# A nanobody interface with a DUF2442 domain-containing protein

A phenylalanine on one of the target's strands stood out in the starting complex, where the nanobody's framework and its third complementarity-determining region (CDR3) both closed around it. The target was a DUF2442 domain-containing protein from Pseudomonadota, and the binder a 115-residue VHH. Every structure and binding outcome described here was computed rather than measured.

Target sequence: MPPWKALELDWEVVEARVLAHGVFKVKFADGLEGVVRFAPSAYRGVFAKLRDPAEFNKLYVNDYFVTWPGELDLAPDAMHHFIKESGEWLLQ

Starting nanobody: QVQLQESGGGLVQAGGSLRLSCAVSGISVSLPPLYWYRQAPGKQRELVAIIYTDGGTEYADSAKGRFTISRDNTKNTVYLQMDNLKPEDTAVYYCNAHFQGLSYWGQGTQVTVSS

Structure prediction before any mutation:
């Protein structure tokens, strides 16, 4: 018998991979894939530390969320929305 | 700044009830959907319940019929009423919200159900 399925959301992240400084690919539970891209202007406030490529590369998936160390979690619903609409989420 | 703080956890006998609270500051609980997750030792966090902006709700199969998510806009608080608790419900429970591109979590509240 298949295991009982927990409640799942379309925008749950199942995989994320850094492609380049400021660019990562993401795959969602519903099979949608796309790219998140940081414009140079995005590296401010909570994102300032990610201007360093070594910090950017620490990105990981934590229980269906894209995160960086220090509790920097991206909203997966926003990410899914923009990727579904245009193939990418450009953070500015 | 957005902050979430859970409370109401504790030790309870199987068959008992608890009501968890998630006090929210920095945003109105009426704006985004609000989520309850839980995490048992050694397991991934799993989604338990959702309350949408329009008041609609969804529940994991393991919670249906036993748990009720609700909110009180005047107290800016979201609740999880948990009835007929089972040892399998033992976990740290977290509330979660998304706002302006970021995801926010509380620190969690421990629920322990003894047999």
């Amino acid at each position: 018998m298949p295991p009982w399925k927990a409640l799942e959301l379309d925008w749950e992240v199942v995989e994320a991979r850094v492609l380049a400084h400021g660019v990562f690919k993401v795959k969602f539970a519903d099979g949608l894939e796309g790219v998140v891209r940081f414009a140079p202007s995005a590296y401010r406030g909570v994102f300032a530390k990610l201007r360093d490529p070594a910090e950017f590369n620490k990105l990981y998936v934590n229980d269906y969320f894209v995160t960086w160390p220090g509790e920097l979690d991206l909203a997966p619903d926003a990410m899914h929305h923009f990727i579904k609409e245009s193939g990418e989420w450009l953070l500015q | 700044q957005v902050q979430l703080q859970e409370s109401g956890g504790g030790l309870v006998q199987a068959g008992g009830s608890l009501r968890l609270s998630c006090a929210v500051s920095g945003i109105s609980v009426s704006l985004p959907p609000l989520y309850w997750y839980r995490q048992a030792p050694g397991k991934q966090r799993e989604l338990v319940a959702i309350i949408y902006t329009d008041g609609g709700t969804e529940y994991a199969d393991s919670a249906k019929g036993r748990f009720t998510i609700s909110r009180d806009n005047t107290k800016n608080t979201v609740y999880l009423q948990m009835d007929n608790l089972k040892p399998e419900d033992t976990a740290v429970y977290y509330c979660n919200a998304h706002f302006q591109g970021l995801s926010y979590w509380g620190q969690g509240t421990q629920v322990t159900v003894s047999s």

Numbering runs sequentially along each chain and follows no antibody scheme, and residues belong to the binder unless assigned to the target. The phenylalanine was target Phe65. Each design was compared with the parent sequence, meaning the best obtained up to that point, and its mutations were discarded unless stated otherwise.

## CDR3 and the hydrophobic patch opposite CDR1

The first design, Leu102Phe/Ser103Gly, altered CDR3. Leu102 rested on target Phe47, while Ser103 touched target Phe65 and Asp73 and shared a backbone hydrogen bond with the latter. Relative to the parent sequence, the pair greatly weakened the predicted association. No reliable bound arrangement emerged, and this design alone could not separate the two mutations.

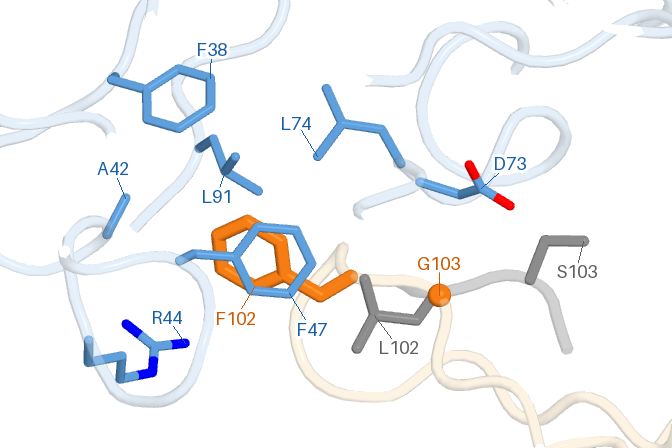
Leu102Phe/Ser103Gly near target Phe47, Asp73 and Leu74, with old side chains in gray, new ones in orange and target residues in blue. These views use one predicted model apiece and draw its polar contacts as dashes; some don't hold up in repeat predictions, and the text doesn't count them.

Tyr35Phe/Ile50Thr changed residues facing a hydrophobic patch: Tyr35 of CDR1 lay against target Leu9 and Trp11, and Ile50 of CDR2 against target Leu7 and Leu9. The predicted binding call was a large loss. The nanobody could not be placed with confidence. A smaller, polar threonine may cover leucines poorly, although the tyrosine hydroxyl was removed at the same time.

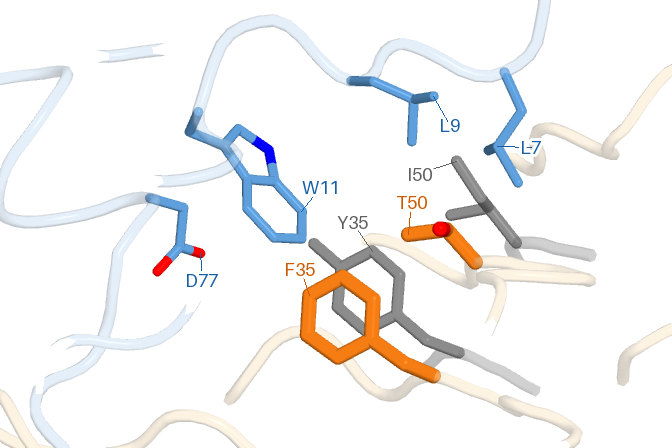
Tyr35Phe/Ile50Thr beside target Leu7, Leu9 and Trp11.

Ser103Trp put the largest side chain where serine had met target Phe65 and Asp73. Its effect was to reduce modelled binding sharply. The complex was left undefined, plausibly because an indole could not fit where the two backbones approached closely enough to hydrogen-bond.

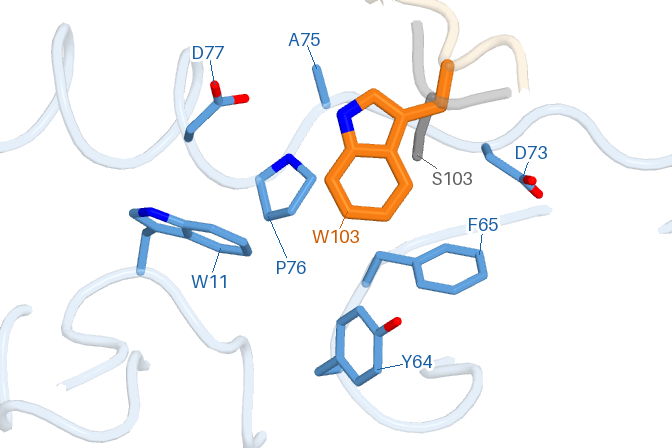
Ser103Trp among target Phe65, Asp73, Ala75 and Pro76.

Tyr35Trp enlarged the ring lying on target Leu9 and Trp11. In the computed complex, this was a strongly affinity-reducing change. No dependable geometry was obtained, so crowding by the wider ring remained an inference.

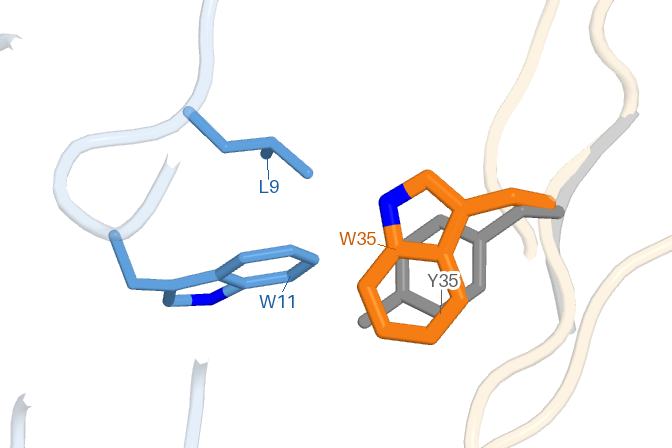
Tyr35Trp, laid onto the parent's pose, with target Leu9 and Trp11.

Leu102Phe was next made alone, replacing the leucine on target Phe47. The prediction was impaired binding. The ring kept that contact and reached target Leu74 and Leu91, and His98 gained a hydrogen bond to target Asp77. However, Tyr35 left target Leu9 and Arg45 lost its bond to the backbone of target Asn62, suggesting that local packing came at a cost elsewhere. The setback was milder than with Leu102Phe/Ser103Gly, implying that glycine had added harm in that pair.

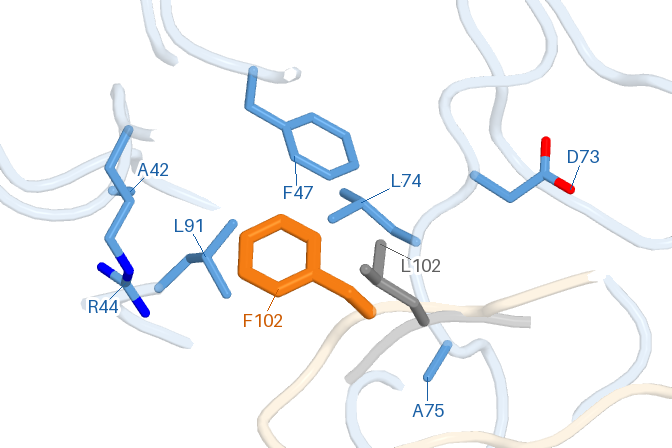
Leu102Phe with target Phe47, Leu74 and Leu91.

Tyr35Pro exchanged the aromatic partner of target Leu9 and Trp11 for a residue whose side chain closes onto its own backbone. In this binder, the mutation severely reduced predicted binding. There was no trustworthy pose to inspect, but proline lacks an amide hydrogen and may have distorted the local backbone.

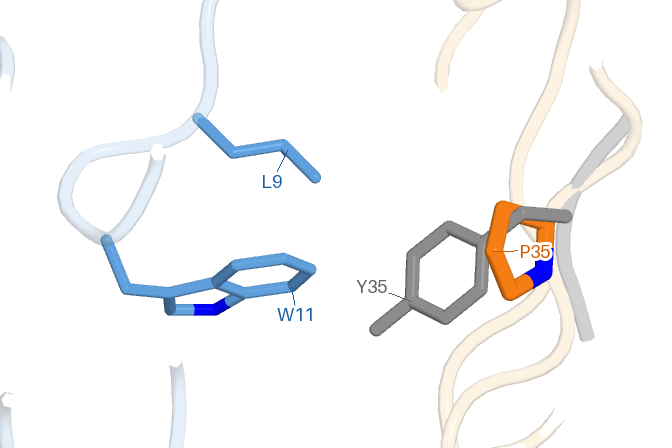
Tyr35Pro opposite target Leu9 and Trp11.

## The periphery and neighbouring contacts

Gly56Arg introduced a charged side chain at a CDR2 position with no persistent target contact. Relative to the parent sequence, it strengthened the predicted association and was carried forward. The arginine made no lasting contact either, and framework Gln44 lost a hydrogen bond to target Tyr64, so the contacts did not explain the gain.

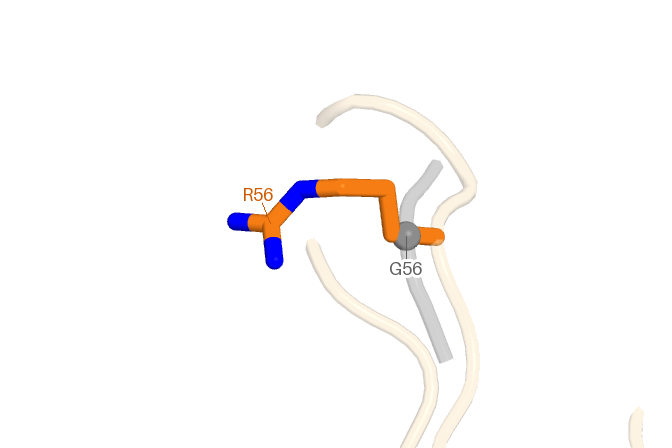
Gly56Arg, with no target residue near enough to be drawn.

Tyr35Phe, now on its own, removed only the hydroxyl from the ring against target Leu9 and Trp11. The computed binding call was a loss. Phenylalanine retained target Trp11 but not target Leu9, while His98 acquired a hydrogen bond to target Asp77. The hydroxyl may have helped seat the aromatic ring, though it had made no hydrogen bond to the target.

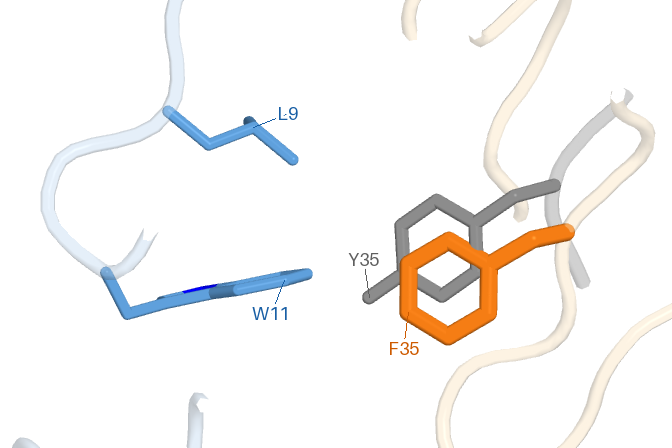
Tyr35Phe next to target Leu9 and Trp11.

Pro33Asn/Ser103Ala combined a CDR1 position lacking stable contacts with the serine on target Phe65 and Asp73. Together they boosted modelled binding, and both joined Gly56Arg in the parent sequence. Ala103 preserved the serine's packing and backbone bond, and Asn33 remained unengaged. His98 bonded to target Asp77, while Tyr35 lost target Leu9. A methyl group may suit the neighbouring phenyl ring better than a hydroxyl does, but neither mutation could be credited separately.

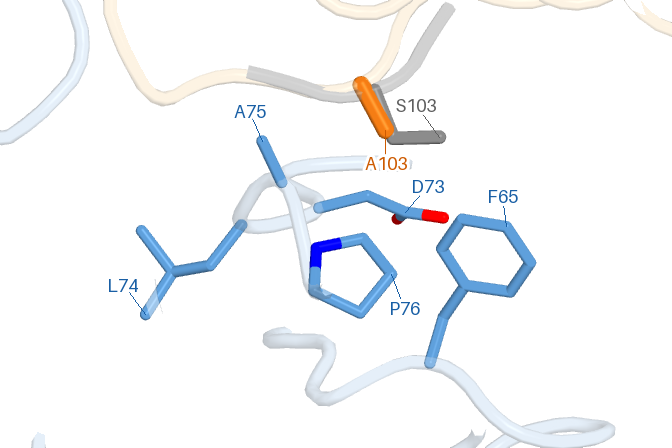
Ser103Ala with target Phe65, Asp73 and Ala75.

Gln100Gly removed a CDR3 side chain that had no regular partner on the target. This was predicted to be an affinity-reducing change. Glycine made no contact either and the interface offered no explanation, although a more flexible loop may cost more to order.

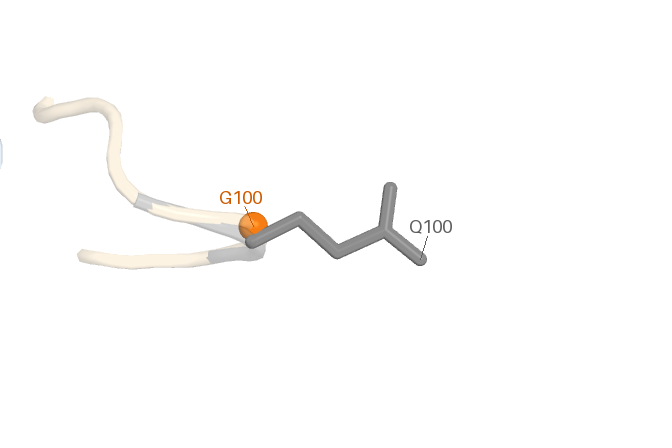
Gln100Gly, with no target residue within drawing distance.

## The hydrophobic patch and the surroundings of target Phe65

Tyr35Lys/Tyr52Phe/Glu58Asp spanned CDR1 and CDR2, where Tyr35 touched target Trp11, Tyr52 grazed target Leu9 and Glu58 lay on target Leu7. The calculation indicated badly impaired binding. It yielded no credible pose. A lysine charge against this nonpolar surface was one possible cause, and the shorter reach of aspartate another.

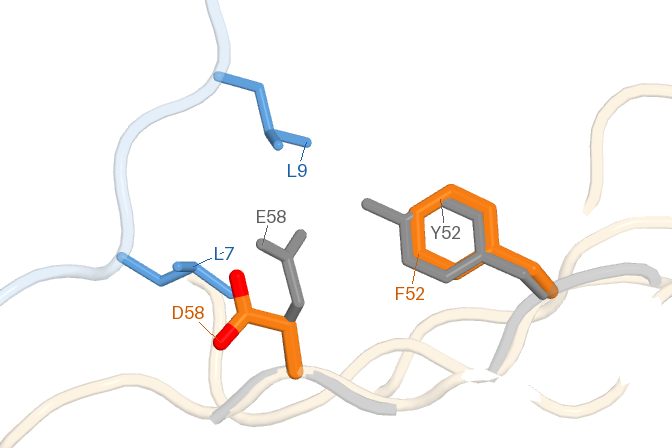
Glu58Asp and Tyr52Phe, superposed on the parent's pose, with target Leu7 and Leu9.

Ala103Leu lengthened the side chain contacting target Phe65 and Asp73. In this binder, it markedly reduced expected binding. Leucine kept the backbone bond and added contacts with target Ala75 and Pro76, but framework Tyr37 shifted from target Phe65 to target Tyr64, and Arg45 lost hydrogen bonds to target Asn62 and Asp63. The added bulk probably levered the framework out of position.

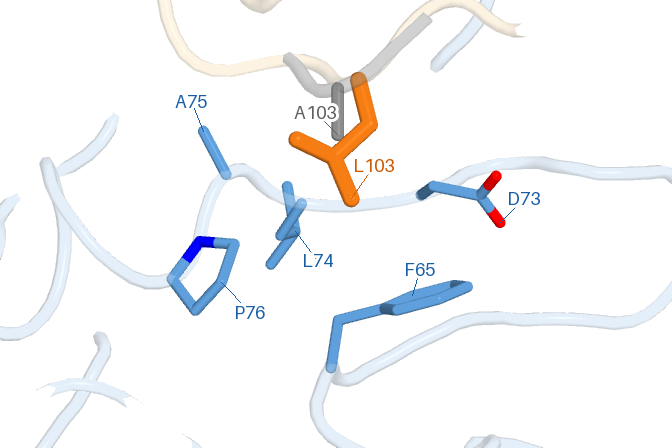
Ala103Leu amid target Phe65, Asp73, Ala75 and Pro76.

Asn96Tyr placed a ring at the base of CDR3, where asparagine had only brushed target Phe65. Relative to the parent sequence, it greatly weakened the computed association. No binding mode was well supported. With Tyr37, His98 and Trp105 already around target Phe65, there may have been no room for another ring.

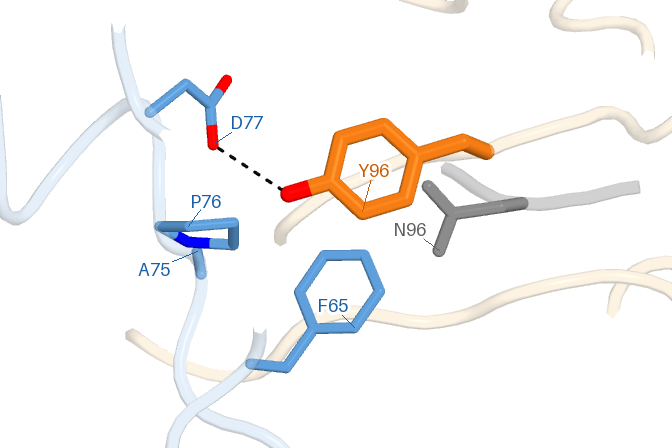
Asn96Tyr near target Phe65, Pro76 and Asp77.

In Tyr35Leu/Gln100Gly/Gly101Pro, the residues replaced were the tyrosine on target Trp11, the unengaged glutamine, and a CDR3 glycine whose backbone bonded to that of target Ala75. The predicted binding call was essentially no change, and the parent sequence was retained. Leu35 still met target Trp11, and Pro101 kept the backbone bond while settling against target Phe47 and Trp89. Asn33 bonded to target Asp77, but Ile50 lost target Leu7 and Leu9. Since Gln100Gly alone had been unfavourable, the other two mutations together probably offset it.

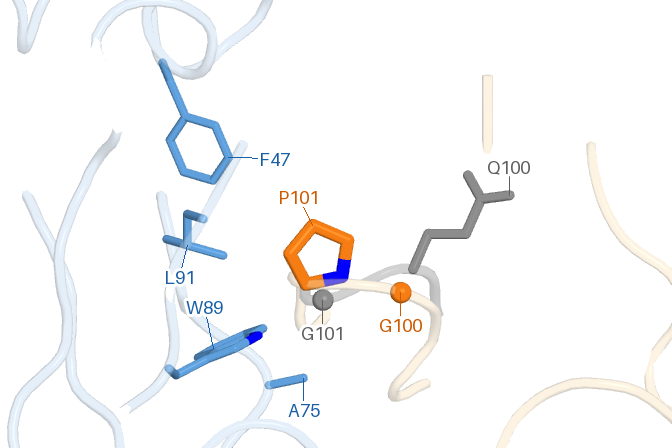
Gly101Pro and Gln100Gly with target Phe47, Ala75 and Trp89.

Tyr52His/Ala103Val changed the tyrosine skimming target Leu9 and the alanine on target Phe65 and Asp73. Their effect was to cut predicted binding steeply. His52 had no consistent contact, and Val103 additionally reached target Ala75, while His98 left target Phe65. Arg45 lost the same hydrogen bonds as with Ala103Leu, which pointed to bulk at position 103 without excluding a contribution from the histidine.

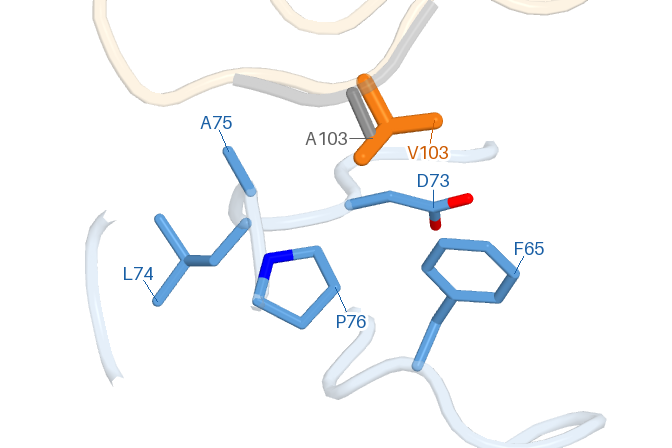
Ala103Val beside target Phe65, Asp73 and Ala75.

Tyr52Arg/His98Ile paired that marginal contact on target Leu9 with a central CDR3 residue. His98 touched target Trp11, Phe65, Ala75, Pro76 and Asp77, hydrogen-bonding to the last. The variant was computed to be strongly affinity-reducing, and its placement on the target was uncertain. Isoleucine offers neither a flat ring nor a side-chain hydrogen bond, although the arginine may also have been responsible.

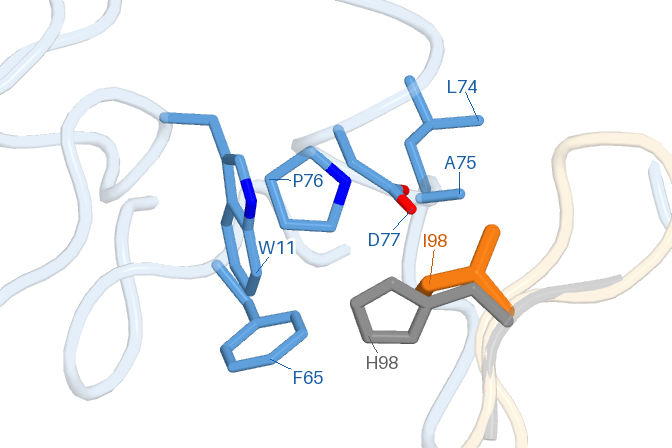
His98Ile, overlaid on the parent's pose, with target Trp11, Phe65, Pro76 and Asp77.

Tyr35Asp/Ile50Leu altered the tyrosine on target Trp11 and the isoleucine on target Leu7 and Leu9. Modelling indicated heavily impaired binding. Asp35 scarcely reached target Trp11, Leu50 lay on target Leu9 and Trp11, and His98 lost target Phe65. A carboxylate is costly to desolvate against a hydrophobic surface, a likely though not isolated cause.

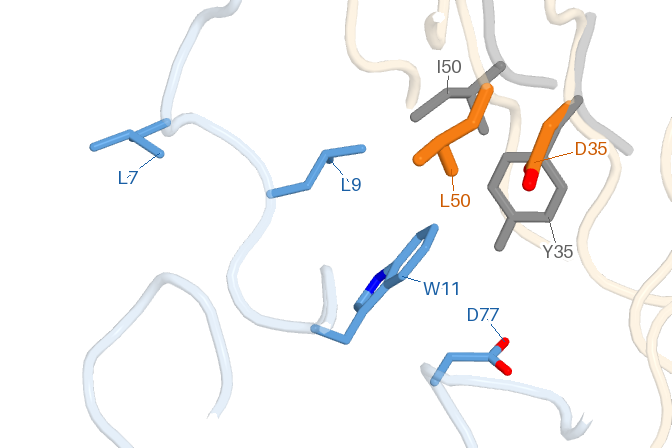
Tyr35Asp/Ile50Leu facing target Leu7, Leu9 and Trp11.

## The CDR3 tip and the flanking loops

Tyr35Leu/Tyr59Asn/Gly101Pro replaced the tyrosine on target Trp11, a CDR2 tyrosine at the edge of target Leu7, and the glycine bonded to target Ala75. In this binder, the combination boosted predicted binding, and it became the parent sequence. Pro101 again met target Phe47 and Trp89 with the backbone bond intact, whereas Leu35 and Asn59 only grazed target Leu9 and Leu7, respectively. Asn33 bonded to target Asp77, Gln44 bonded to target Tyr64 and Arg38 met target Trp4, although Ile50 and His98 gave up some packing. Proline may have stiffened the loop while offering a nonpolar ring to the aromatic pair, but it was never tested alone.

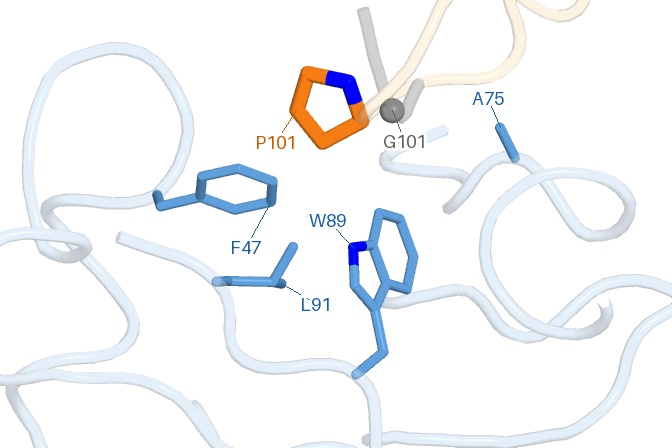
Gly101Pro against target Phe47, Ala75 and Trp89.

His98Arg/Pro101Lys put long, basic side chains into CDR3, where histidine touched target Phe65, Pro76 and Asp77 and proline touched target Phe47 and Trp89. Relative to the parent sequence, the pair greatly weakened the modelled association. Both new residues kept those contacts, and Arg98 added target Trp11, but Lys101 lay close to target Arg44. Elsewhere, Tyr52 lost target Trp11 and Gln100 lost target Ala78. Repulsion between like charges, a looser loop or the longer side chain at position 98 could each have contributed.

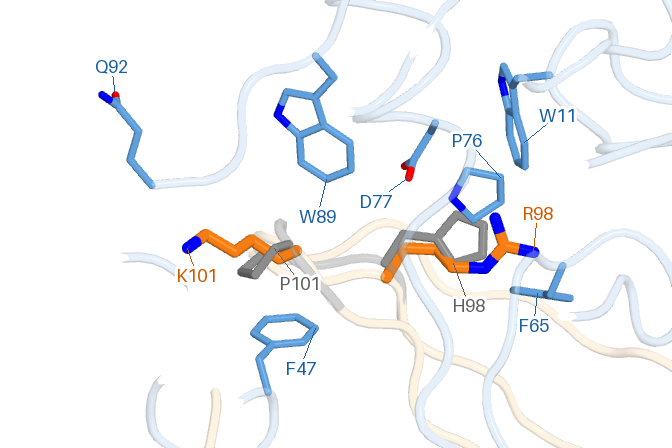
His98Arg/Pro101Lys with target Trp11, Phe47, Phe65, Asp77 and Trp89.

## The interface as a whole

The best design overall carried Pro33Asn/Tyr35Leu/Gly56Arg/Tyr59Asn/Gly101Pro/Ser103Ala. It was predicted to bind far better than the starting nanobody, with a confidently modelled interface.

Final sequence: QVQLQESGGGLVQAGGSLRLSCAVSGISVSLPNLLWYRQAPGKQRELVAIIYTDGRTENADSAKGRFTISRDNTKNTVYLQMDNLKPEDTAVYYCNAHFQPLAYWGQGTQVTVSS

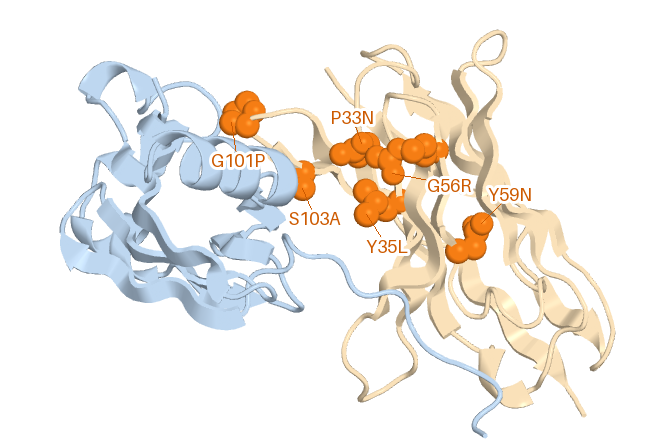
The final complex, with the target in pale blue, the binder in pale orange and side chains differing from the start as orange spheres.

The predictions favoured a CDR3 held by backbone hydrogen bonds from position 101 to target Ala75 and from position 103 to target Asp73. The preferred loop had a small alanine at 103, leucine at 102 on target Phe47, proline at 101 against target Phe47 and Trp89, glutamine at 100, and histidine at 98 over target Phe65, Pro76 and Asp77. Asn33 supplied a polar partner for that aspartate.

The unmutated framework carried much of the remainder. Tyr37 and Trp105 flanked target Phe65, Arg45 formed a salt bridge with target Asp63, and Arg38, Glu46 and Phe67 gathered around target Trp4. Leu47, together with Ile50 and Tyr52 of CDR2, gave hydrophobic cover to target Leu7, Leu9 and Trp11. Nearby, position 35 accepted tyrosine or, alongside Pro101, leucine. Arg56 was favoured for reasons the contacts did not reveal.

The predictions argued against bulk at 96 and 103, phenylalanine at 102, glycine at 100, and phenylalanine, tryptophan or proline at 35. Charges at 35, 98 and 101 also fared poorly, though they were tested only in combinations. Extra local contacts were not sufficient, since larger residues at 102 and 103 touched more of the target while loosening the framework's predicted hold.